A glutamine projecting from a loop just beyond a helix marked the site at which an antibody Fv was modelled on its target, a glutaredoxin domain-containing protein from Chloroflexota. All structures and changes in binding described here were computed, and none was measured in the laboratory.

Target sequence: MDRELVMYVRDSYCPGVALARDLLTRYQIPYREVSIDSDPANADRLKAWTHGYSVPTLILAHPGADTPYTDFLPRPTDRSIKGYDRGPMITEPNNRDLENWLHKNGFLDKPYSR

Starting antibody: VH: QVQLQQSGPRLVRPSQTLSLTCAISGDSVSNVWVAWSWIRQSPSRGLEWLGRTFYVNKWVNYYAVSVKSRITVNPDTSRNQFTLQLNSVTPEDTALYYCARAARIRATRFVFDYWGQGTLVTVSS VL: QSALTQPASVSGSPGQSITISCTGTSSDLGDWAYVSWYQQHPDKAPKVLLYDVDKRPSGVSSRFSGSKSGNTASLTISGLQAEDQADYHCSSQPDPTRWVFGGGTKLTVL

Predicted complex (target, then binder):
């Protein structure tokens, strides 16, 4: 693939991060983690994108990059950012939102008959 | 250009551990787009997938339910190889053992595109 | 017993067409399963013949075709040739974490 899946995480335990890790690992979806606790630049980017330090935040990046490969939608004003599909970015998705986003972006297959 | 070369003993006594090695050339065991698998073949059961190891952002293993309690598949990045250990073998484990690369053909689906030469392992007293 | 069921043997004459079936449970071969076929000549490792039900790798003859309906997958070989004499194995990947195989079918070309 010409895009890399990158997940922003923090060092302390987060149930949402644990669920995302399990899903990505179970499906053998290649991804890279970026810790907001180990590098202030990572935290600054996440704050700019989400107006908080919301993890997990997943992005699609050019290989080796820590930022989205293309433009993404602004934060919504009339709903929660959680599970909102911003194009190359999604923040705090539940498993269904994450599966749908991964499928839309070519990282998860549909069943054969679909 | 990818080649898988198997090695290991061909005779193992009951209750002992069967150990096989698969050396990789033309690819890396750490290749995130593939998985490294063991498959065995016997006249009574045909081909049987045993398990795989792969690297995502850490090493992960999945094993067939039938052998899950007895099997370990280990990568070795320094030698670019991976191994099979099957504990507590019985004559039922007598088979032709293959290592194979599972290559990604869809985002989450794979096919076994390169196979080792096979190792006939006999479990007998 | 193998998770997928294939006939133990089939035969055909040169130039004829034959079909090898592969049947499983819904969980092994249903709507979510991806099917592959492998050809294995005597004393050789299996070689991928079809993947994703009906896709051919580069170098595989268009005489080989595949289909799937319900819980049954089929391999069809048209224009049989002597070199088609081999064992044929179906395989399913029902989900990303596991594979199952059929018992294999010996094809004899008479």
């Amino acid at each position: 693939m010409d895009r890399e899946l990158v997940m922003y995480v923090r060092d302390s335990y987060c149930p949402g991060v644990a669920l995302a890790r399990d899903l990505l690992t179970r499906y053998q979806i290649p991804y890279r983690e970026v810790s907001i606790d180990s590098d202030p630049a990572n935290a600054d980017r996440l704050k700019a994108w989400t107006h908080g330090y919301s993890v997990p935040t997943l992005i699609l990046a050019h290989p080796g990059a820590d930022t989205p490969y293309t433009d993404f939608l602004p934060r919504p004003t009339d709903r929660s950012i959680k599970g909102y599909d911003r194009g190359p970015m999604i923040t705090e998705p539940n498993n269904r939102d994450l599966e749908n986003w991964l499928h839309k972006n070519g990282f998860l297959d549909k069943p054969y008959s679909r | 250009q990818v080649q898988l070369q198997q090695s290991g003993p061909r005779l193992v006594r009951p209750s002992q551990t069967l150990s096989l090695t698969c050396a990789i050339s033309g690819d890396s065991v750490s290749n995130v787009w593939v998985a490294w698998s063991w498959i065995r073949q016997s006249p009574s059961r045909g081909l049987e997938w045993l398990g795989r190891t792969f690297y995502v952002n850490k090493w992960v293993n999945y094993y067939a339910v039938s052998v899950k309690s007895r099997i370990t598949v280990n990568p070795d990045t320094s030698r670019n190889q991976f191994t099979l250990q099957l504990n507590s073998v019985t004559p039922e484990d007598t088979a032709l053992y293959y290592c194979a690369r599972a290559a990604r053909i869809r985002a989450t689906r794979f096919v076994f595109d390169y196979w080792g030469q096979g190792t006939l392992v006999t479990v007998s007293s | 017993q193998s998770a997928l069921t294939q006939p133990a043997s089939v035969s055909g004459s040169p130039g004829q067409s034959i079909t090898i079936s592969c049947t499983g449970t819904s969980s092994d071969l249903g709507d979510w399963a991806y099917v592959s076929w492998y050809q294995q000549h005597p004393d050789k490792a299996p070689k991928v013949l079809l993947y994703d039900v009906d896709k051919r790798p580069s170098g595989v003859s268009s005489r080989f075709s595949g289909s799937k309906s319900g819980n049954t997958a089929s391999l069809t070989i048209s224009g049989l040739q002597a070199e088609d004499q081999a064992d044929y194995h179906c395989s399913s990947q029902p989900d990303p974490t596991r594979w199952v195989f059929g018992g294999g079918t010996k094809l004899t070309v008479l």

Residues were numbered sequentially along each chain. In the starting model, this glutamine, target Gln28, was hydrogen-bonded to heavy-chain Arg52 and the backbone of heavy-chain Val34, while CDR-H3 engaged a second target loop around Asp109. Each trial was compared with the parent sequence, meaning the best design up to that point.

The first trial changed heavy-chain valine 32, which rested against target Pro30, to tyrosine. With this replacement, predicted binding was diminished. The variant could not be placed reliably on the target, so crowding by the larger ring remained only a possible explanation.

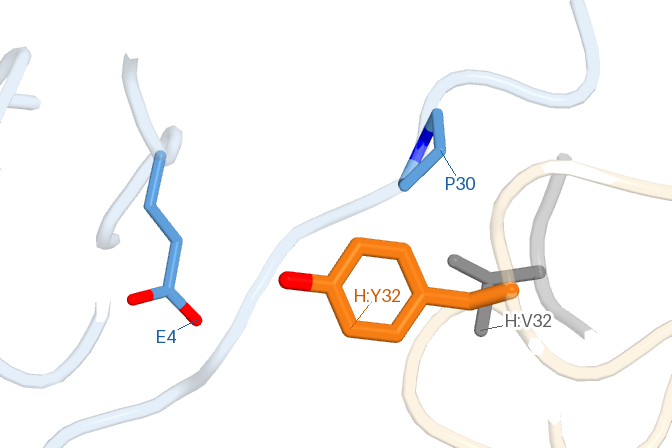
Heavy-chain valine 32 (gray) to tyrosine (orange), with target Glu4 and Pro30 (blue). Only one of the repeated predictions is pictured each time, with dashes for its possible hydrogen bonds; the description keeps to bonds found in a majority of the models.

Heavy-chain phenylalanine 54, which lay against target Gln28, was changed to aspartate. The replacement weakened modelled binding. No dependable pose emerged, but a small, charged side chain presumably covered the glutamine less well than an aromatic ring.

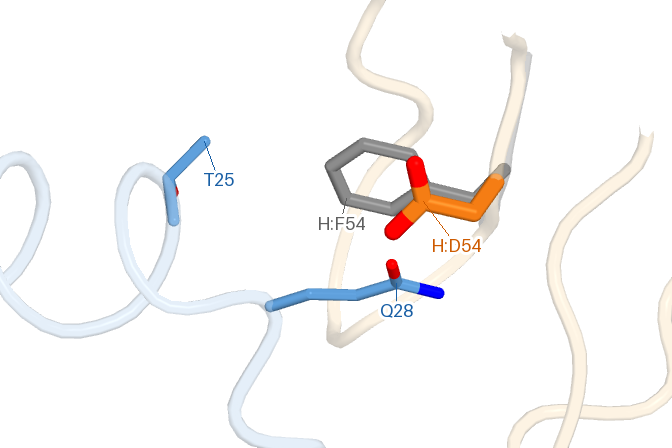
Heavy-chain phenylalanine 54 to aspartate, overlaid on the parent pose, with target Thr25 and Gln28.

In CDR-H2, heavy-chain asparagine 57, in contact with target Tyr31, was changed to serine. The variant was predicted to associate about as readily as the parent sequence. Serine still met Tyr31, suggesting that a short side chain sufficed for this contact.

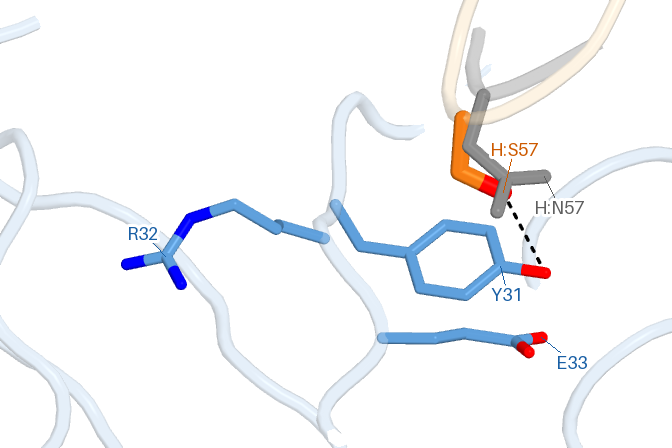
Heavy-chain asparagine 57 to serine, with target Tyr31, Arg32 and Glu33.

Light-chain aspartate 31, which only grazed target Tyr112, was changed to phenylalanine. In its presence, computed binding appeared essentially unaffected. The ring found no consistent partner, as might be expected at the rim of an interface, although heavy-chain Arg109 gained contact with target Tyr112.

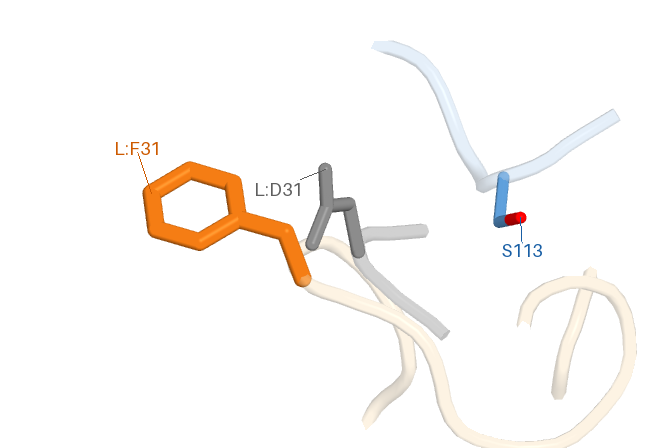
Light-chain aspartate 31 to phenylalanine, with target Ser113.

Heavy-chain alanine 35, in marginal contact with target Gln28, was changed to serine. The replacement strengthened predicted binding and was carried forward. Serine touched Gln28 just as lightly, so the contacts did not explain the gain.

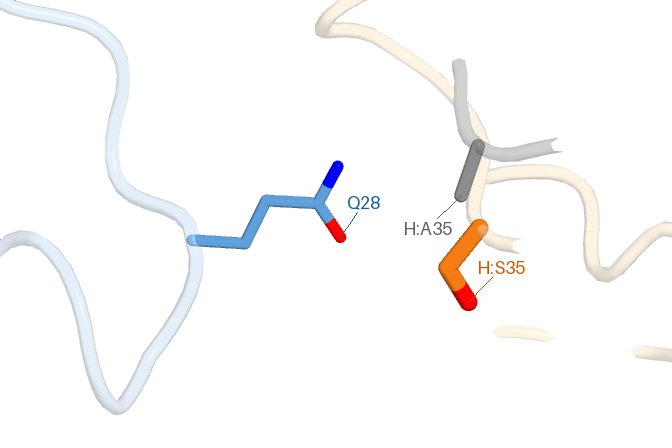
Heavy-chain alanine 35 to serine, with target Gln28.

Heavy-chain asparagine 57, still against target Tyr31, was next changed to glutamine. This variant was predicted to associate more readily and became the parent sequence. Glutamine kept the packing and added a hydrogen bond to the Tyr31 backbone. Its extra methylene probably provided a reach that both asparagine and serine lacked.

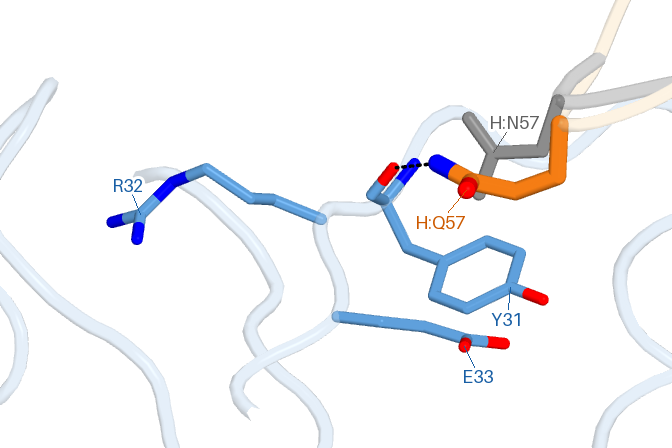
Heavy-chain asparagine 57 to glutamine, with target Tyr31, Arg32 and Glu33.

Heavy-chain tryptophan 33, which leaned on target Pro30, was changed to aspartate. Modelled binding appeared largely unaffected. Aspartate scarcely reached the proline, implying that the indole contact at this position had contributed little.

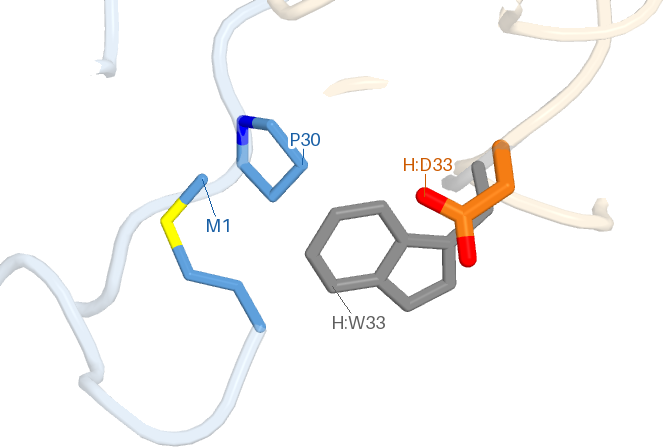
Heavy-chain tryptophan 33 to aspartate, with target Met1 and Pro30.

Light-chain tyrosine 34, then packed against target Tyr112, was changed to tryptophan. The replacement left predicted binding about the same. Tryptophan only brushed target Asp109. Heavy-chain Ala107 lost its backbone hydrogen bond to that aspartate, while heavy-chain Tyr62 gained one to the backbone of target Arg26, possibly offsetting the loss.

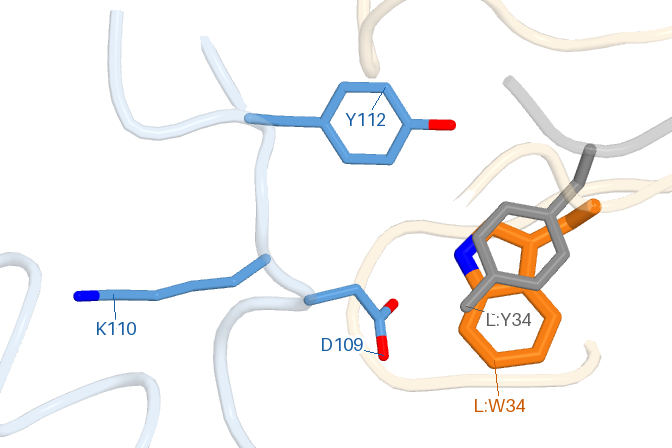
Light-chain tyrosine 34 to tryptophan, with target Asp109, Lys110 and Tyr112.

Heavy-chain arginine 104, which hydrogen-bonded to the backbone of target Gln28 and touched Pro30, was changed to threonine. The variant was expected to associate about as readily as the parent sequence. Threonine made no lasting contact, and heavy-chain Ala107 and Thr108 lost hydrogen bonds to target Asp109. New salt bridges to that aspartate from heavy-chain Arg106 and Arg109 may have compensated.

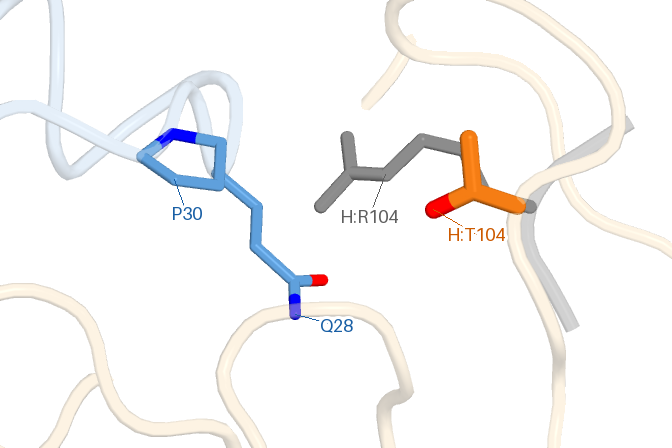
Heavy-chain arginine 104 to threonine, with target Gln28 and Pro30.

Heavy-chain arginine 109, which lay against target Asp109 and hydrogen-bonded to it through its own backbone, was changed to isoleucine. With this replacement, predicted binding was greatly enhanced, and it was retained. Isoleucine made the same contacts, and packing shifted elsewhere, with heavy-chain Val60 taking over from Val56 at target Thr25. These changes did not readily explain so large a gain, although a β-branched residue may have steadied CDR-H3 in a suitable conformation.

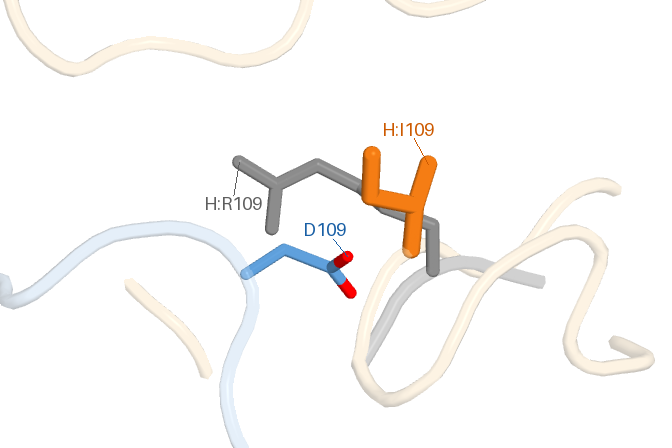
Heavy-chain arginine 109 to isoleucine, with target Asp109.

Light-chain tryptophan 32 was changed to aspartate. In the new parent sequence, the tryptophan lay across target Lys110, Pro111 and Tyr112, with hydrogen bonds to the lysine and proline backbones. The replacement sharply weakened computed binding. Aspartate kept only the packing against Lys110, probably because it could neither span the loop nor donate a side-chain hydrogen bond.

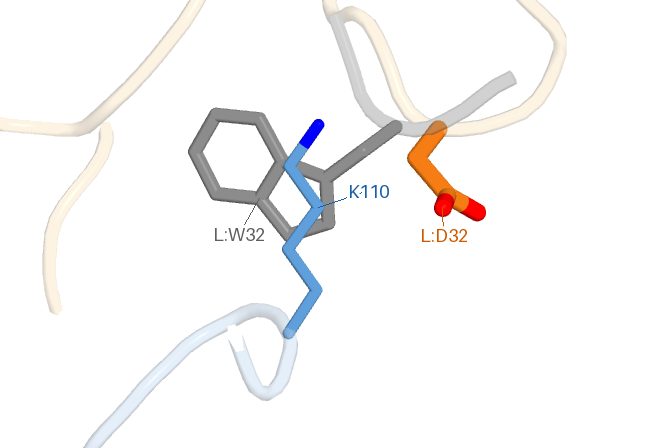
Light-chain tryptophan 32 to aspartate, with the parent overlaid on the variant pose beside target Lys110.

The change of light-chain tyrosine 34 to tryptophan was then repeated, with the tyrosine now touching target Lys110 and hydrogen-bonded to its backbone. The variant was predicted to associate far less readily than the parent sequence. Tryptophan contacted target Asp109 and Lys110 but lacked the hydrogen bond. A previously tolerated replacement had apparently become costly once the tyrosine hydroxyl had a partner.

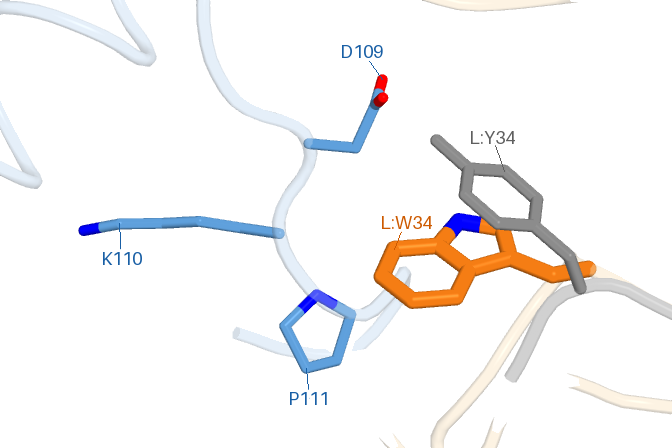
Light-chain tyrosine 34 to tryptophan, with the parent overlaid on the variant pose beside target Asp109, Lys110 and Pro111.

Light-chain tryptophan 32, spanning target Lys110 to Tyr112, was also changed to methionine. In its presence, modelled binding appeared diminished. Methionine gave up those contacts and rested on target Arg114 instead. Together with the aspartate result, this suggested a need for the broad face and hydrogen-bond donor of the indole, beyond hydrophobicity alone.

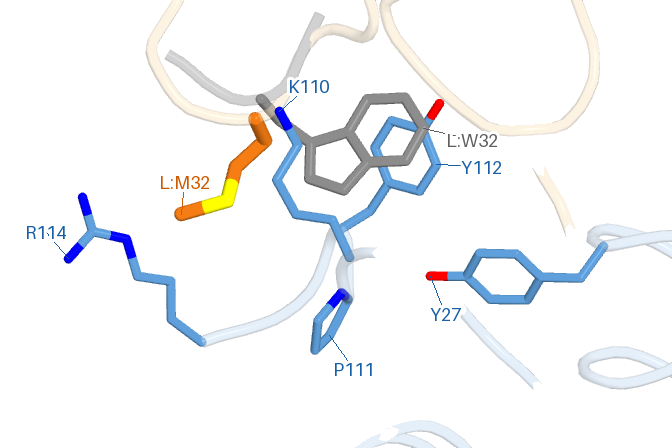
Light-chain tryptophan 32 to methionine, with target Tyr27, Lys110 to Tyr112, and Arg114.

Heavy-chain threonine 108 was changed to phenylalanine. The threonine sat among target Tyr27, Ile29 and Leu108 and hydrogen-bonded to both the backbone and side chain of target Asp109. The replacement greatly weakened predicted binding. Only its Tyr27 contact survived, and heavy-chain Ile109 no longer packed against the aspartate. The ring lacked a hydroxyl and was probably too large for the space.

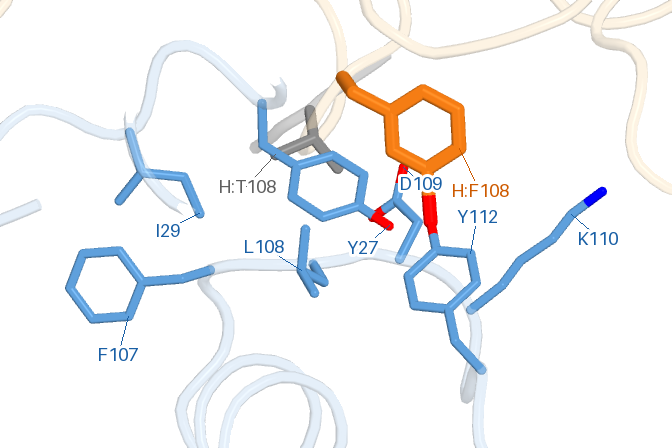
Heavy-chain threonine 108 to phenylalanine, with target residues including Tyr27, Ile29, Leu108 and Asp109.

Heavy-chain alanine 107, which touched target Phe107 and used its backbone to hydrogen-bond to Asp109, was changed to methionine. The variant was computed to associate about as readily as the parent sequence. Both interactions persisted, consistent with a position that acted mainly through its backbone and had room for a longer side chain.

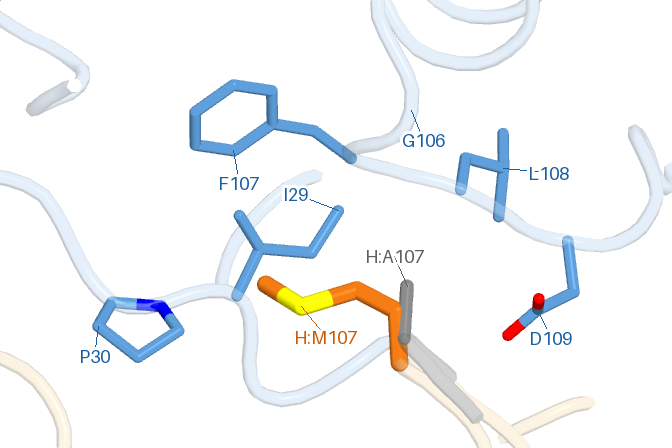
Heavy-chain alanine 107 to methionine, with target Ile29, Pro30 and Gly106 to Asp109.

Heavy-chain phenylalanine 54, against target Gln28, was changed to threonine. With this replacement, predicted binding was greatly diminished. Threonine kept contact with Gln28 and even hydrogen-bonded to it, but heavy-chain Val32 and Val34 lost their backbone hydrogen bonds to the same residue. Since aspartate had also fared poorly, the ring may have served to hold the glutamine against CDR-H1.

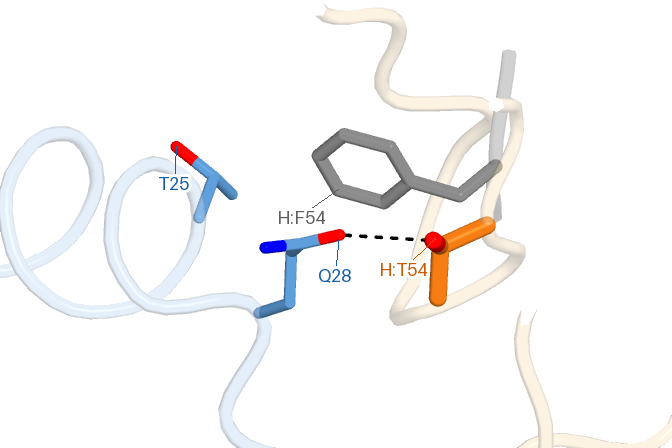
Heavy-chain phenylalanine 54 to threonine, with target Thr25 and Gln28.

Heavy-chain threonine 108, nestled among target Tyr27, Ile29 and Leu108 and bonded to Asp109, was changed to arginine. The replacement severely weakened modelled binding. Arginine touched target Tyr27, Leu108 and Tyr112 but lost the hydrogen bonds to Asp109 and formed no salt bridge in their place. As with phenylalanine, bulk probably prevented a close approach.

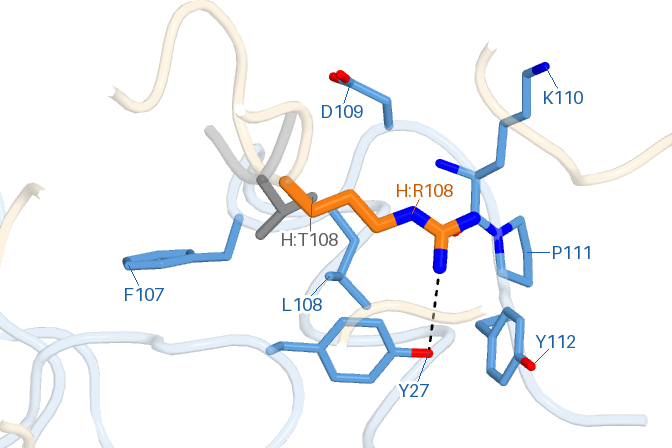
Heavy-chain threonine 108 to arginine, with target Tyr27 and Phe107 to Tyr112.

The best design combined three heavy-chain replacements: alanine 35 to serine, asparagine 57 to glutamine and arginine 109 to isoleucine. It was predicted to bind far better than the starting antibody, and its interface was modelled with confidence.

Final antibody: VH: QVQLQQSGPRLVRPSQTLSLTCAISGDSVSNVWVSWSWIRQSPSRGLEWLGRTFYVQKWVNYYAVSVKSRITVNPDTSRNQFTLQLNSVTPEDTALYYCARAARIRATIFVFDYWGQGTLVTVSS VL: QSALTQPASVSGSPGQSITISCTGTSSDLGDWAYVSWYQQHPDKAPKVLLYDVDKRPSGVSSRFSGSKSGNTASLTISGLQAEDQADYHCSSQPDPTRWVFGGGTKLTVL

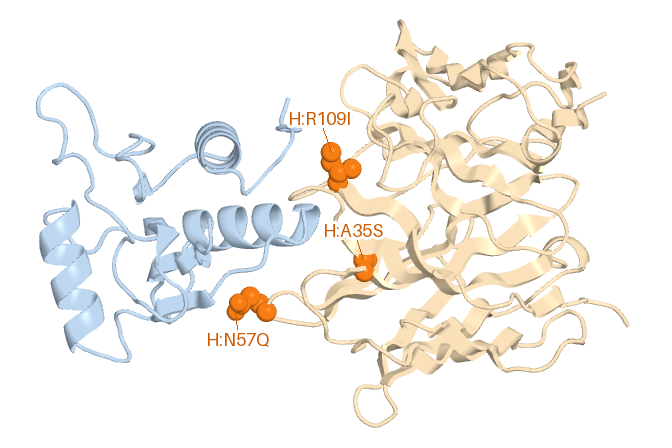
The final complex, with the target in pale blue, the antibody in pale orange and the replaced side chains as orange spheres.

Overall, the predictions favored a binder that held both target loops, with extensive hydrogen bonding through backbone groups. Along target Gln28 to Tyr31, they favored heavy-chain residues comprising a compact valine at 32, serine at 35, an aromatic ring at 54 and a glutamine at 57 long enough to reach the target backbone. Along target Asp109 to Tyr112, they favored a small hydroxyl-bearing threonine at heavy-chain 108 and isoleucine over arginine at heavy-chain 109, with light-chain Trp32 and Tyr34 supplying aromatic surfaces and hydrogen-bond donors. Heavy-chain positions 33, 104 and 107 and light-chain position 31 tolerated the replacements tried, none of which was kept. The predictions argued against bulk at heavy-chain 32 or 108, against removing the rings at heavy-chain 54 or light-chain 32, and against assuming that target Asp109 called for a positively charged neighbor.